# Designing an antibody Fv against ribosomal protein eL33

A lone histidine sits among lysines on one strand of our target, the large ribosomal subunit protein eL33 from a Candidatus Bathyarchaeota archaeon. Our binder is an antibody Fv that covers this basic surface and a neighbouring hydrophobic patch.

Here is the target: MVKEKTEGLTYATVINFRIGLKTQKNNELLLKIPNIEDSSRAAGYIGKKVVCLLGSKKIHGKIVDVHGKNGVVRARFKKGLPGDVVGTKVLVF

Here is the starting Fv: VH: EVQLQQSGGELAKPGASVKMSCKSSGYTYPIHEDHWAKQAAGAGLEWIGYILQPLGYIAYNAAFKGKATLAADKSSSTAYMAAAALTSEDSAVYYCARRDYYYGDYWGQGTTLTVSS VL: DVLMTQAPLTLPVSLGDQASISCRSSQAVEDGDFDYFLEWYLQKPGQSPALLIYKASNRASGVPDRFSGSGSGTDFTLKISRVEAEDLGVYYCFQDLEFPDTFGGGTKLEIK

Backbone model:
């Protein structure tokens, strides 16, 4: 019996902030999802929800686009994230 | 499904410490949350904190920082909560609960802590 | 902290009555995309709490369809269409959008 709450639940690793957008807030991250290595498979994650757990905070966001050809996705969060988020894990729902 | 078995009731003197356990059995999805909650006699539920596995991320309610310490031992499938510098206000039933997003929530039976006056 | 306020504190009913329990949060408990981080629990006398409703309106496995949850934003309601003896106990709402996770103060459903 498959439960809807946890279907597709995994961790992703924060690679970096979105680069090159002077007007963007620090609320967008590039994420690497395990075993997703091309943009076609990464596109299946667009619309999935994400949660960043950093210090004593939950920060909610959503995958909004693919990034490049190597399976990286871009996520937009409700709040800006500090620089020490890079290298940490994000839950993907 | 998961079953959670909590350790037996504790009687403690003021100023002491205790360590409670919550042993899980049955299959659980590898990504899961182990929560702890307090319920003093005649009172409602109060969230203490959780551990998110397998990452090991821990969050505490600020009201319990310095009072409670959460830990887990993956090899024994056991979560722990320690409480220090006990007072009569720490007398309560303490629950562990697992949120396994595939199978839902599971609660232990509770551990009663009584701190003598 | 997100404060969860329940009403009423005590709800006396006759068996077969409809019951309605209110929960208000001090801020919205939703992610901006129609997921509500709002749950309902029942603690029957002498038992551990058990999940009834998740995401404001979804019944947990094994929960009878006489239980329904509704609401959005900061206002949420649990309804029981026909109260049975096994429904007696204390009902809690709970949010897990932001730390610390918080329970409401509880609503005791009891027989008149």
């Amino acid at each position: 019996m498959v439960k809807e709450k946890t279907e597709g639940l995994t961790y992703a690793t924060v690679i970096n902030f979105r680069i090159g957008l002077k007007t963007q807030k620090n609320n967008e991250l590039l994420l690497k999802i395990p075993n997703i290595e091309d943009s076609s498979r990464a596109a299946g994650y667009i619309g999935k929800k994400v949660v960043c757990l950093l210090g004593s905070k939950k920060i909610h966001g959503k995958i909004v686009d693919v990034h490049g050809k190597n399976g990286v996705v871009r996520a937009r969060f409700k709040k800006g994230l500090p620089g020490d988020v890079v290298g940490t894990k994000v839950l993907v729902f | 499904e998961v079953q959670l078995q909590q350790s037996g009731g504790e009687l403690a003197k003021p100023g002491a410490s205790v360590k409670m356990s919550c042993k899980s059995s049955g299959y659980t999805y590898p990504i899961h949350e182990d929560h702890w909650a307090k319920q003093a006699a005649g009172a409602g539920l109060e969230w203490i904190g959780y551990i998110l596995q397998p990452l090991g991320y821990i969050a505490y309610n600020a009201a319990f920082k310095g009072k409670a310490t959460l830990a887990a031992d993956k090899s024994s499938s056991t979560a722990y909560m320690a409480a220090a510098a006990l007072t009569s206000e720490d007398s309560a039933v303490y629950y562990c609960a697992r949120r396994d997003y595939y199978y839902g929530d599971y609660w232990g039976q509770g551990t009663t802590l009584t701190v003598s006056s | 902290d997100v404060l969860m306020t329940q009403a009423p504190l005590t709800l006396p009913v006759s068996l077969g009555d409809q019951a309605s329990i209110s929960c208000r949060s001090s801020q919205a408990v939703e992610d901006g995309d129609f997921d509500y981080f709002l749950e309902w629990y029942l603690q029957k006398p002498g038992q551990s709490p058990a999940l009834l409703i998740y995401k404001a309106s979804n019944r947990a496995s094994g929960v009878p369809d006489r239980f329904s949850g509704s609401g959005s934003g900061t206002d949420f309601t649990l309804k029981i269409s026909r109260v049975e003896a096994e429904d007696l106990g204390v009902y809690y709402c709970f949010q897990d959008l932001e730390f610390p996770d918080t329970f409401g103060g509880g609503t005791k459903l009891e027989i008149k």

The structures are computed, and every effect on binding is a prediction drawn from the modelled interface, with nothing measured. Binder residues are marked HC or LC, for heavy or light chain, and numbering runs sequentially along each chain.

At the start, the HC loops cover target L9, Y11, L91 and F93. LC F37 and L97 meet the histidine, target H60, while LC aspartates pair with target K49, K58 and K62. Each design is made from the best so far, which we call the parent.

Design 1. HC Y29T with LC G32L ranks better, and both edits carry forward. HC 29 gives up its contact and hydrogen bond with target L9. In CDR-L1, where glycine only grazes target K78, leucine reaches G61, K62, R76, F77 and K78. Long basic side chains offer hydrocarbon stems for a leucine to lie against, a plausible source of the gain, although neither edit is tested alone.

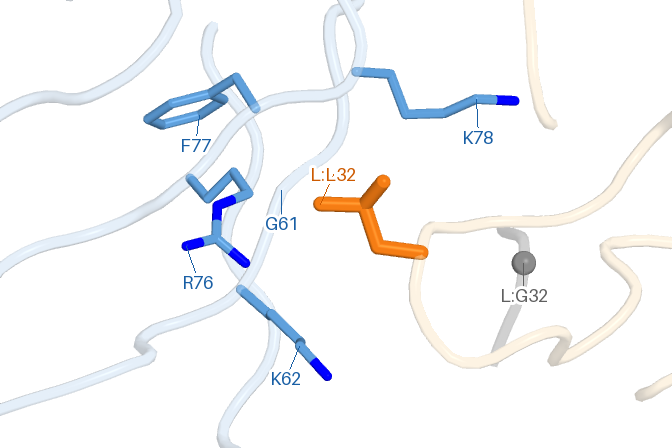
LC G32L, with the old residue gray, the new one orange, and target G61, K62, R76, F77 and K78 blue. Here and below, any dashes link polar atoms that lie close in one sampled model; a bond that most other predictions lack is treated as absent in the text.

Design 2. HC I31F with LC F99E is predicted to weaken binding. The HC phenylalanine keeps target L9, T10 and L91 but misses Y11. The LC glutamate loses target L53 and K57, and touches K58 without forming a salt bridge. An acid near lysines evidently need not pair with them, though either edit could explain the drop.

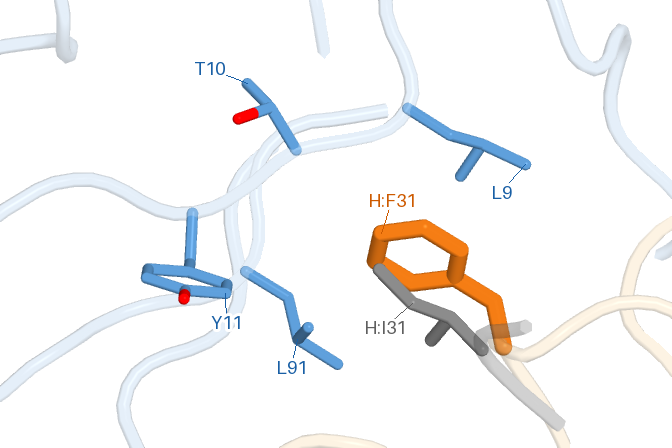
HC I31F beside target L9, T10, Y11 and L91.

Design 3. HC Y102G is predicted to be advantageous and joins the parent. This CDR-H3 tyrosine rests against target K5 and L9, whereas glycine just brushes E4 and T6. Meanwhile HC L52 gains contact with target Y11. Removing the ring may let the HC loops settle more comfortably.

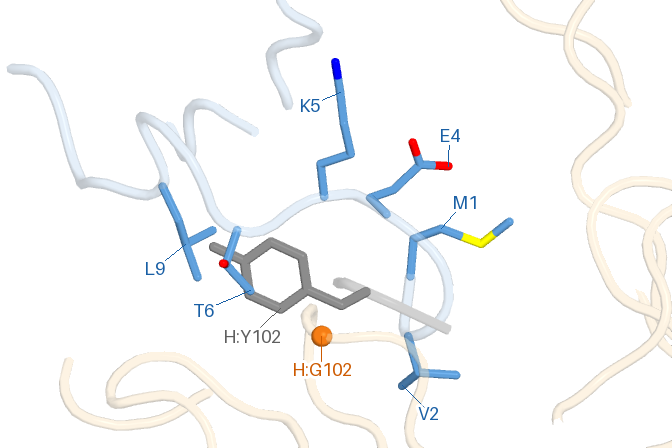
HC Y102G near target E4, K5, T6 and L9.

Design 4. LC Y54V ranks worse, so tyrosine stays. Neither side chain at this framework position keeps a steady hold on the target, and the contacts do not explain the result.

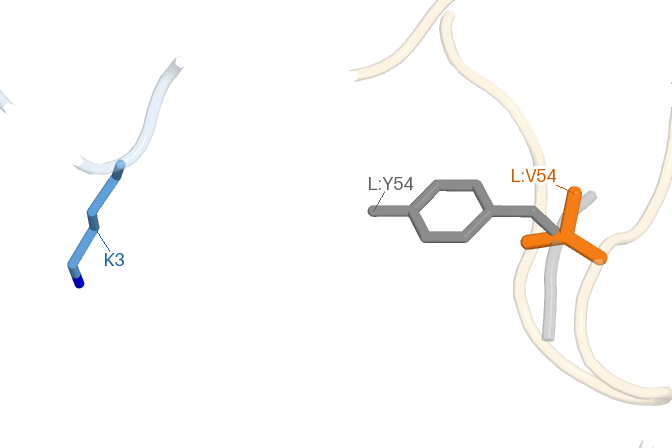
LC Y54V, shown with target K3.

Design 5. Together, HC Y57E and LC F99K are predicted to be severely damaging. In the parent, both rings touch target L53; the tyrosine also hydrogen-bonds to the target G55 backbone, and the phenylalanine lies along target K57 and K58. The edited Fv cannot be placed reliably, so its contacts are unknown. Putting charges around a leucine, including a lysine near other lysines, is a plausible cause.

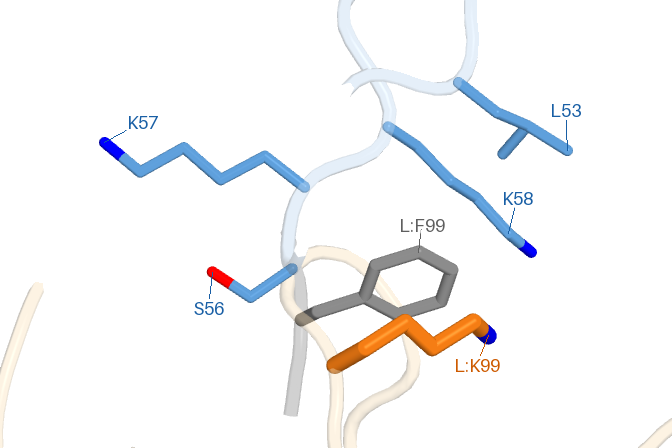
LC F99K with target L53, S56, K57 and K58.

Design 6. HC E33D plus HC L55V ranks worse than the parent. HC 33 has no stable target contact in either form. At HC 55, leucine spans target Y11 and K89, while valine reaches only Y11. Shorter reach may be the cost, but the edits are not separated.

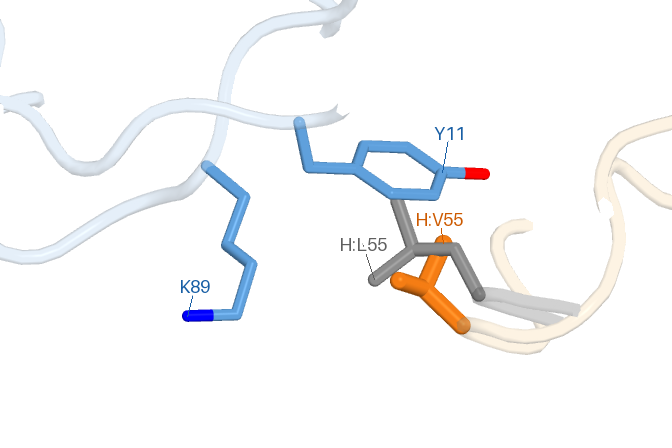
HC L55V beside target Y11 and K89.

Design 7. For HC D100I, the prediction is weaker binding. The CDR-H3 aspartate only skims target K3, isoleucine finds no lasting partner, and HC L52 slips off target Y11. The effect may be indirect, through loop shape or lost negative charge near a basic target.

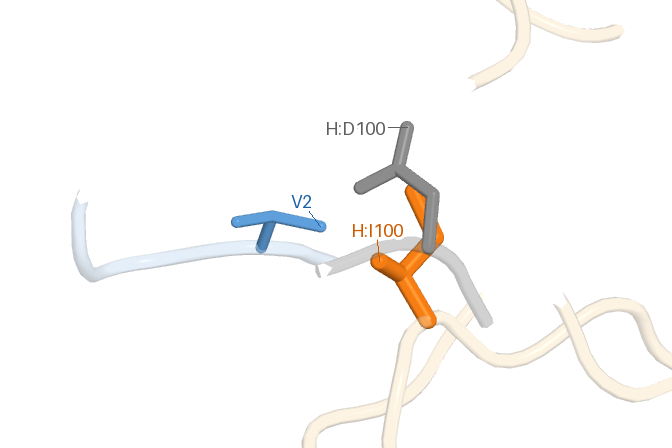
HC D100I, shown with target V2.

Design 8. LC D33P with LC L97Y ranks far worse. Proline loses the aspartate's salt bridges to target K49 and K62, while tyrosine preserves the leucine's contact and backbone hydrogen bond with target H60. Some HC contacts with target Y11 and L91 also go. Suspicion falls on the proline, which removes a charge and constrains the loop.

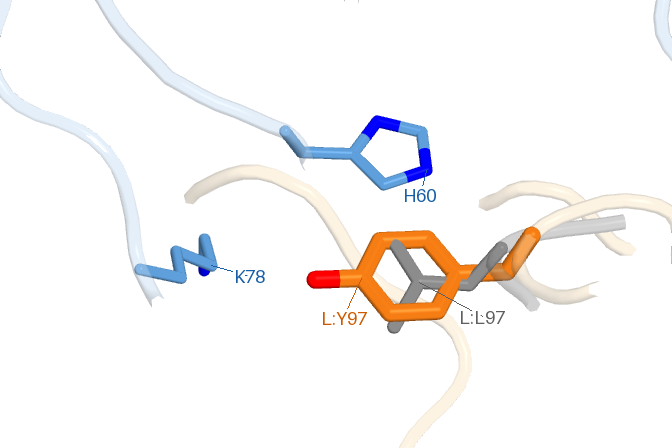
LC L97Y beside target H60 and K78.

Design 9. LC D33E alone is predicted to weaken binding sharply. Glutamate touches both target lysines, K49 and K62, but keeps the salt bridge only with K62. LC L32 loses contact with target K62, and LC K55 comes near the like charge of target K49. Since the edit conserves charge, we infer that side-chain length matters here.

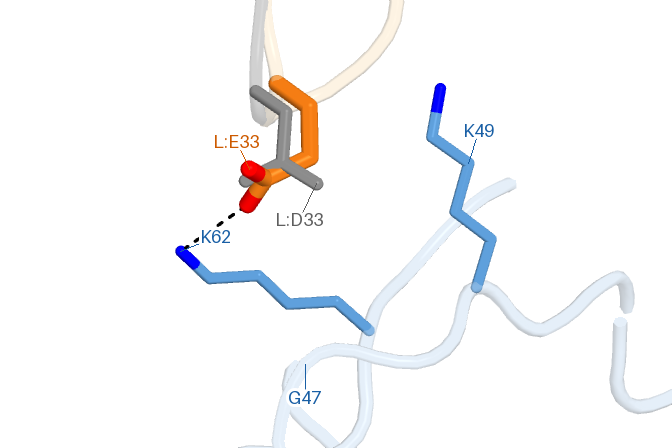
LC D33E with target G47, K49 and K62.

Design 10. LC F99Y is predicted to be damaging. This CDR-L3 ring still lies along target K57 and K58, but trades L53 for S56. The added hydroxyl may draw it away from a useful hydrophobic contact.

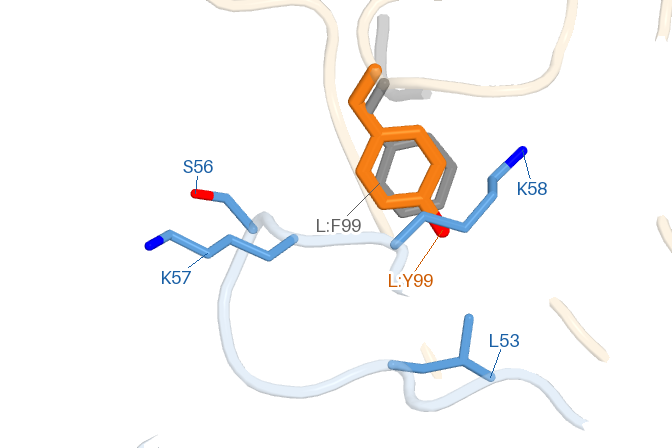
LC F99Y among target L53, S56, K57 and K58.

Design 11. LC F37Y with LC L97Y is predicted to strengthen binding, and this becomes the parent. Both positions still touch target H60, and the backbone hydrogen bond from LC 97 persists. Tyrosines can suit a polar aromatic partner like histidine, but no new contact explains the gain; salt bridges to target K58 and K79 actually disappear. The presence of LC L97Y here further implicates the proline in design 8.

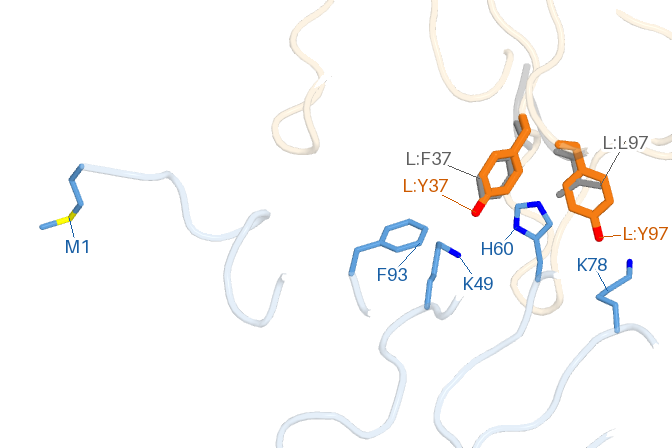
LC F37Y and L97Y with target K49, H60 and K78.

Design 12. HC P54F with LC E98D ranks about level, so the parent stands. Phenylalanine, like proline, touches target Y11, but HC I31 and Q53 lose their hold on that residue. LC 98 exchanges a glancing contact with target K79 for a hydrogen bond to the K58 backbone. Gains and losses may cancel, or each may be small.

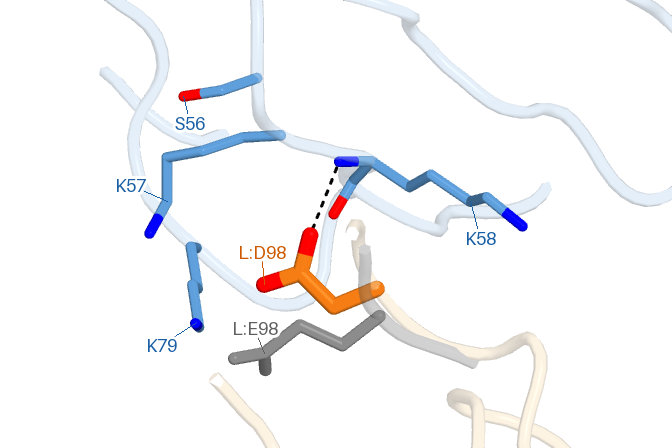
LC E98D with target S56, K57, K58 and K79.

Design 13. LC E30D is predicted to be tolerated, with no clear gain, and is not kept. The backbone hydrogen bond to target K78 survives, and aspartate adds a salt bridge to the same lysine. Surface ion pairs compete with water, which may be why this one adds so little.

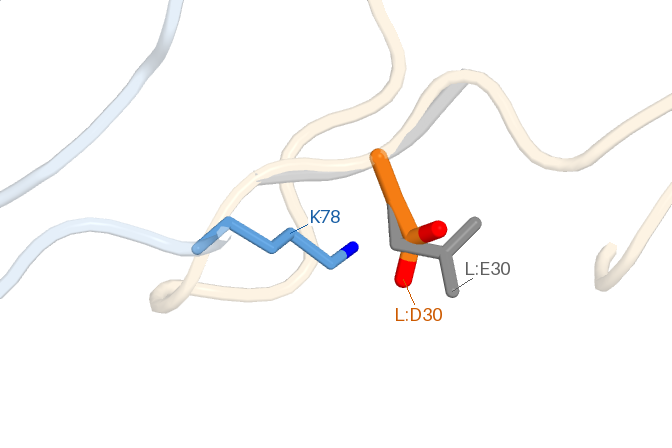
LC E30D beside target K78.

Design 14. HC Y57F leaves the ranking essentially unchanged, and the parent stays. The ring still meets target L53, while the hydrogen bond to the target G55 backbone goes with the hydroxyl. That bond appears dispensable.

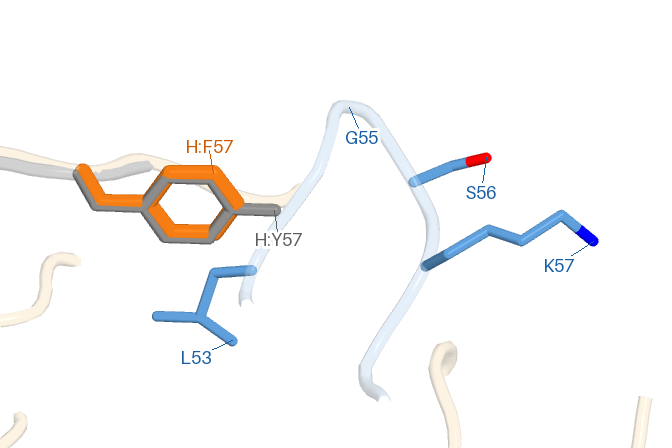
HC Y57F with target L53, G55, S56 and K57.

Design 15. LC E98D, now alone, ranks alongside the parent and is set aside. It again swaps a faint touch on target K79 for a hydrogen bond to the K58 backbone, and LC D101 regains its salt bridge with that lysine. Extra polar contacts here seem to buy little.

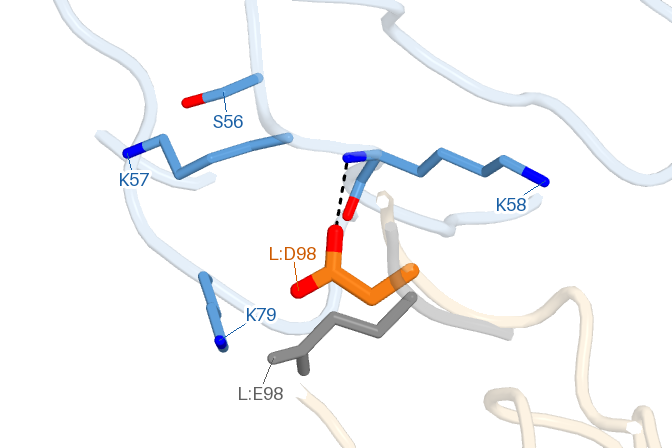
LC E98D near target S56, K57, K58 and K79.

Design 16. HC T29Q with LC N58D is predicted to be neutral, and neither edit carries forward. The HC threonine rests on target T6, whereas glutamine only grazes L9. LC 58 has no settled partner before or after. Both positions look peripheral.

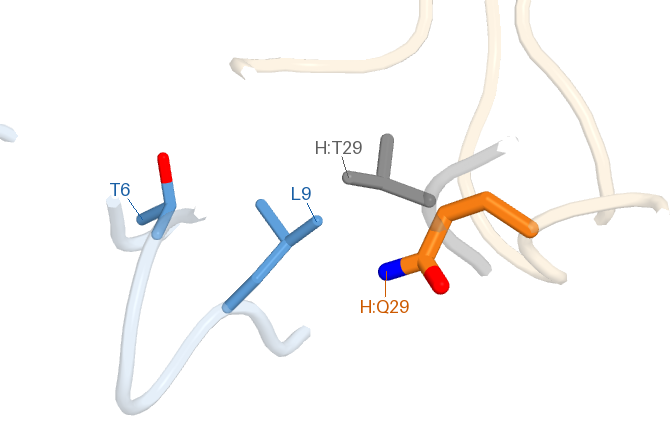
HC T29Q beside target T6 and L9.

Design 17. HC P54F by itself is predicted to be tolerated, without displacing the parent. The larger ring keeps target Y11 and adds L91, but HC I31 and Q53 again lose target Y11. It seems to redistribute contacts on the patch without improving the fit.

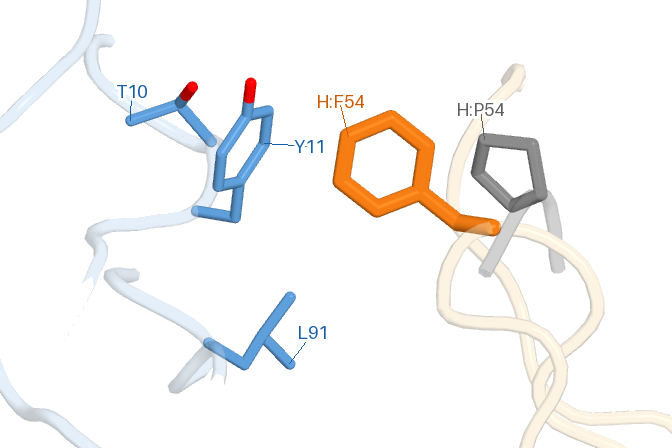
HC P54F with target T10, Y11 and L91.

Design 18. HC I31L with LC E98W ranks worse. Leucine keeps target L9 and L91 but trades T10 and Y11 for F93, and tryptophan leans on target K79, which glutamate hardly reaches. The Fv shifts, gaining HC contacts around target K58 and losing others at L9, Y11 and K89. Either edit could drive that movement.

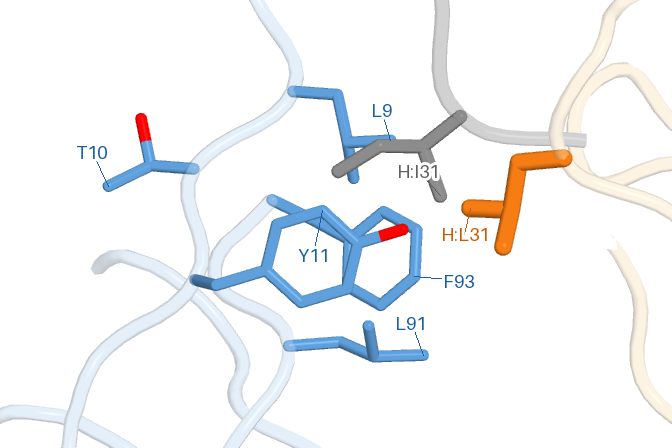
HC I31L among target L9, T10, Y11, L91 and F93.

The best overall is design 11, carrying HC Y29T and Y102G with LC G32L, F37Y and L97Y. It ranks far better than the start, and its interface is predicted with confidence.

Here is its sequence: VH: EVQLQQSGGELAKPGASVKMSCKSSGYTTPIHEDHWAKQAAGAGLEWIGYILQPLGYIAYNAAFKGKATLAADKSSSTAYMAAAALTSEDSAVYYCARRDYGYGDYWGQGTTLTVSS VL: DVLMTQAPLTLPVSLGDQASISCRSSQAVEDLDFDYYLEWYLQKPGQSPALLIYKASNRASGVPDRFSGSGSGTDFTLKISRVEAEDLGVYYCFQDYEFPDTFGGGTKLEIK

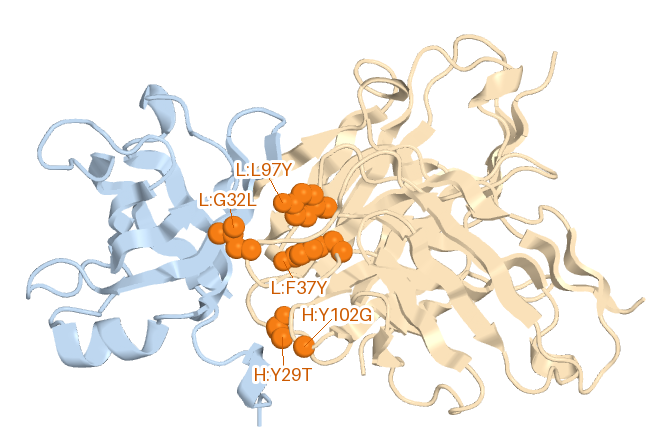
The final complex, with the target pale blue, the binder pale orange, and side chains changed from the start as orange spheres.

So what does this target want? On its basic surface, the predictions favor short acids beside a hydrophobic side chain. LC D31, D33 and D35 gather around target K49, with LC D33 also pairing with target K62, and LC L32 lies among the basic stems. They favor LC Y37 and Y97, as a pair, at target H60, and phenylalanine at LC 99 against target L53, which either tyrosine or phenylalanine at HC 57 can also cover.

On the hydrophobic patch, the favored design keeps aliphatic HC I31 and L55 and aromatic HC Y101, with glycine at HC 102. The evidence for HC 31 and 55 comes from paired edits, and that for HC 101 from contacts alone. The predictions argue against lengthening or removing the acid at LC 33, making LC 99 more polar, and assuming that residues with little target contact, such as LC Y54 and HC D100, are free to change. They give little reward for simply adding salt bridges to target K58 or K78.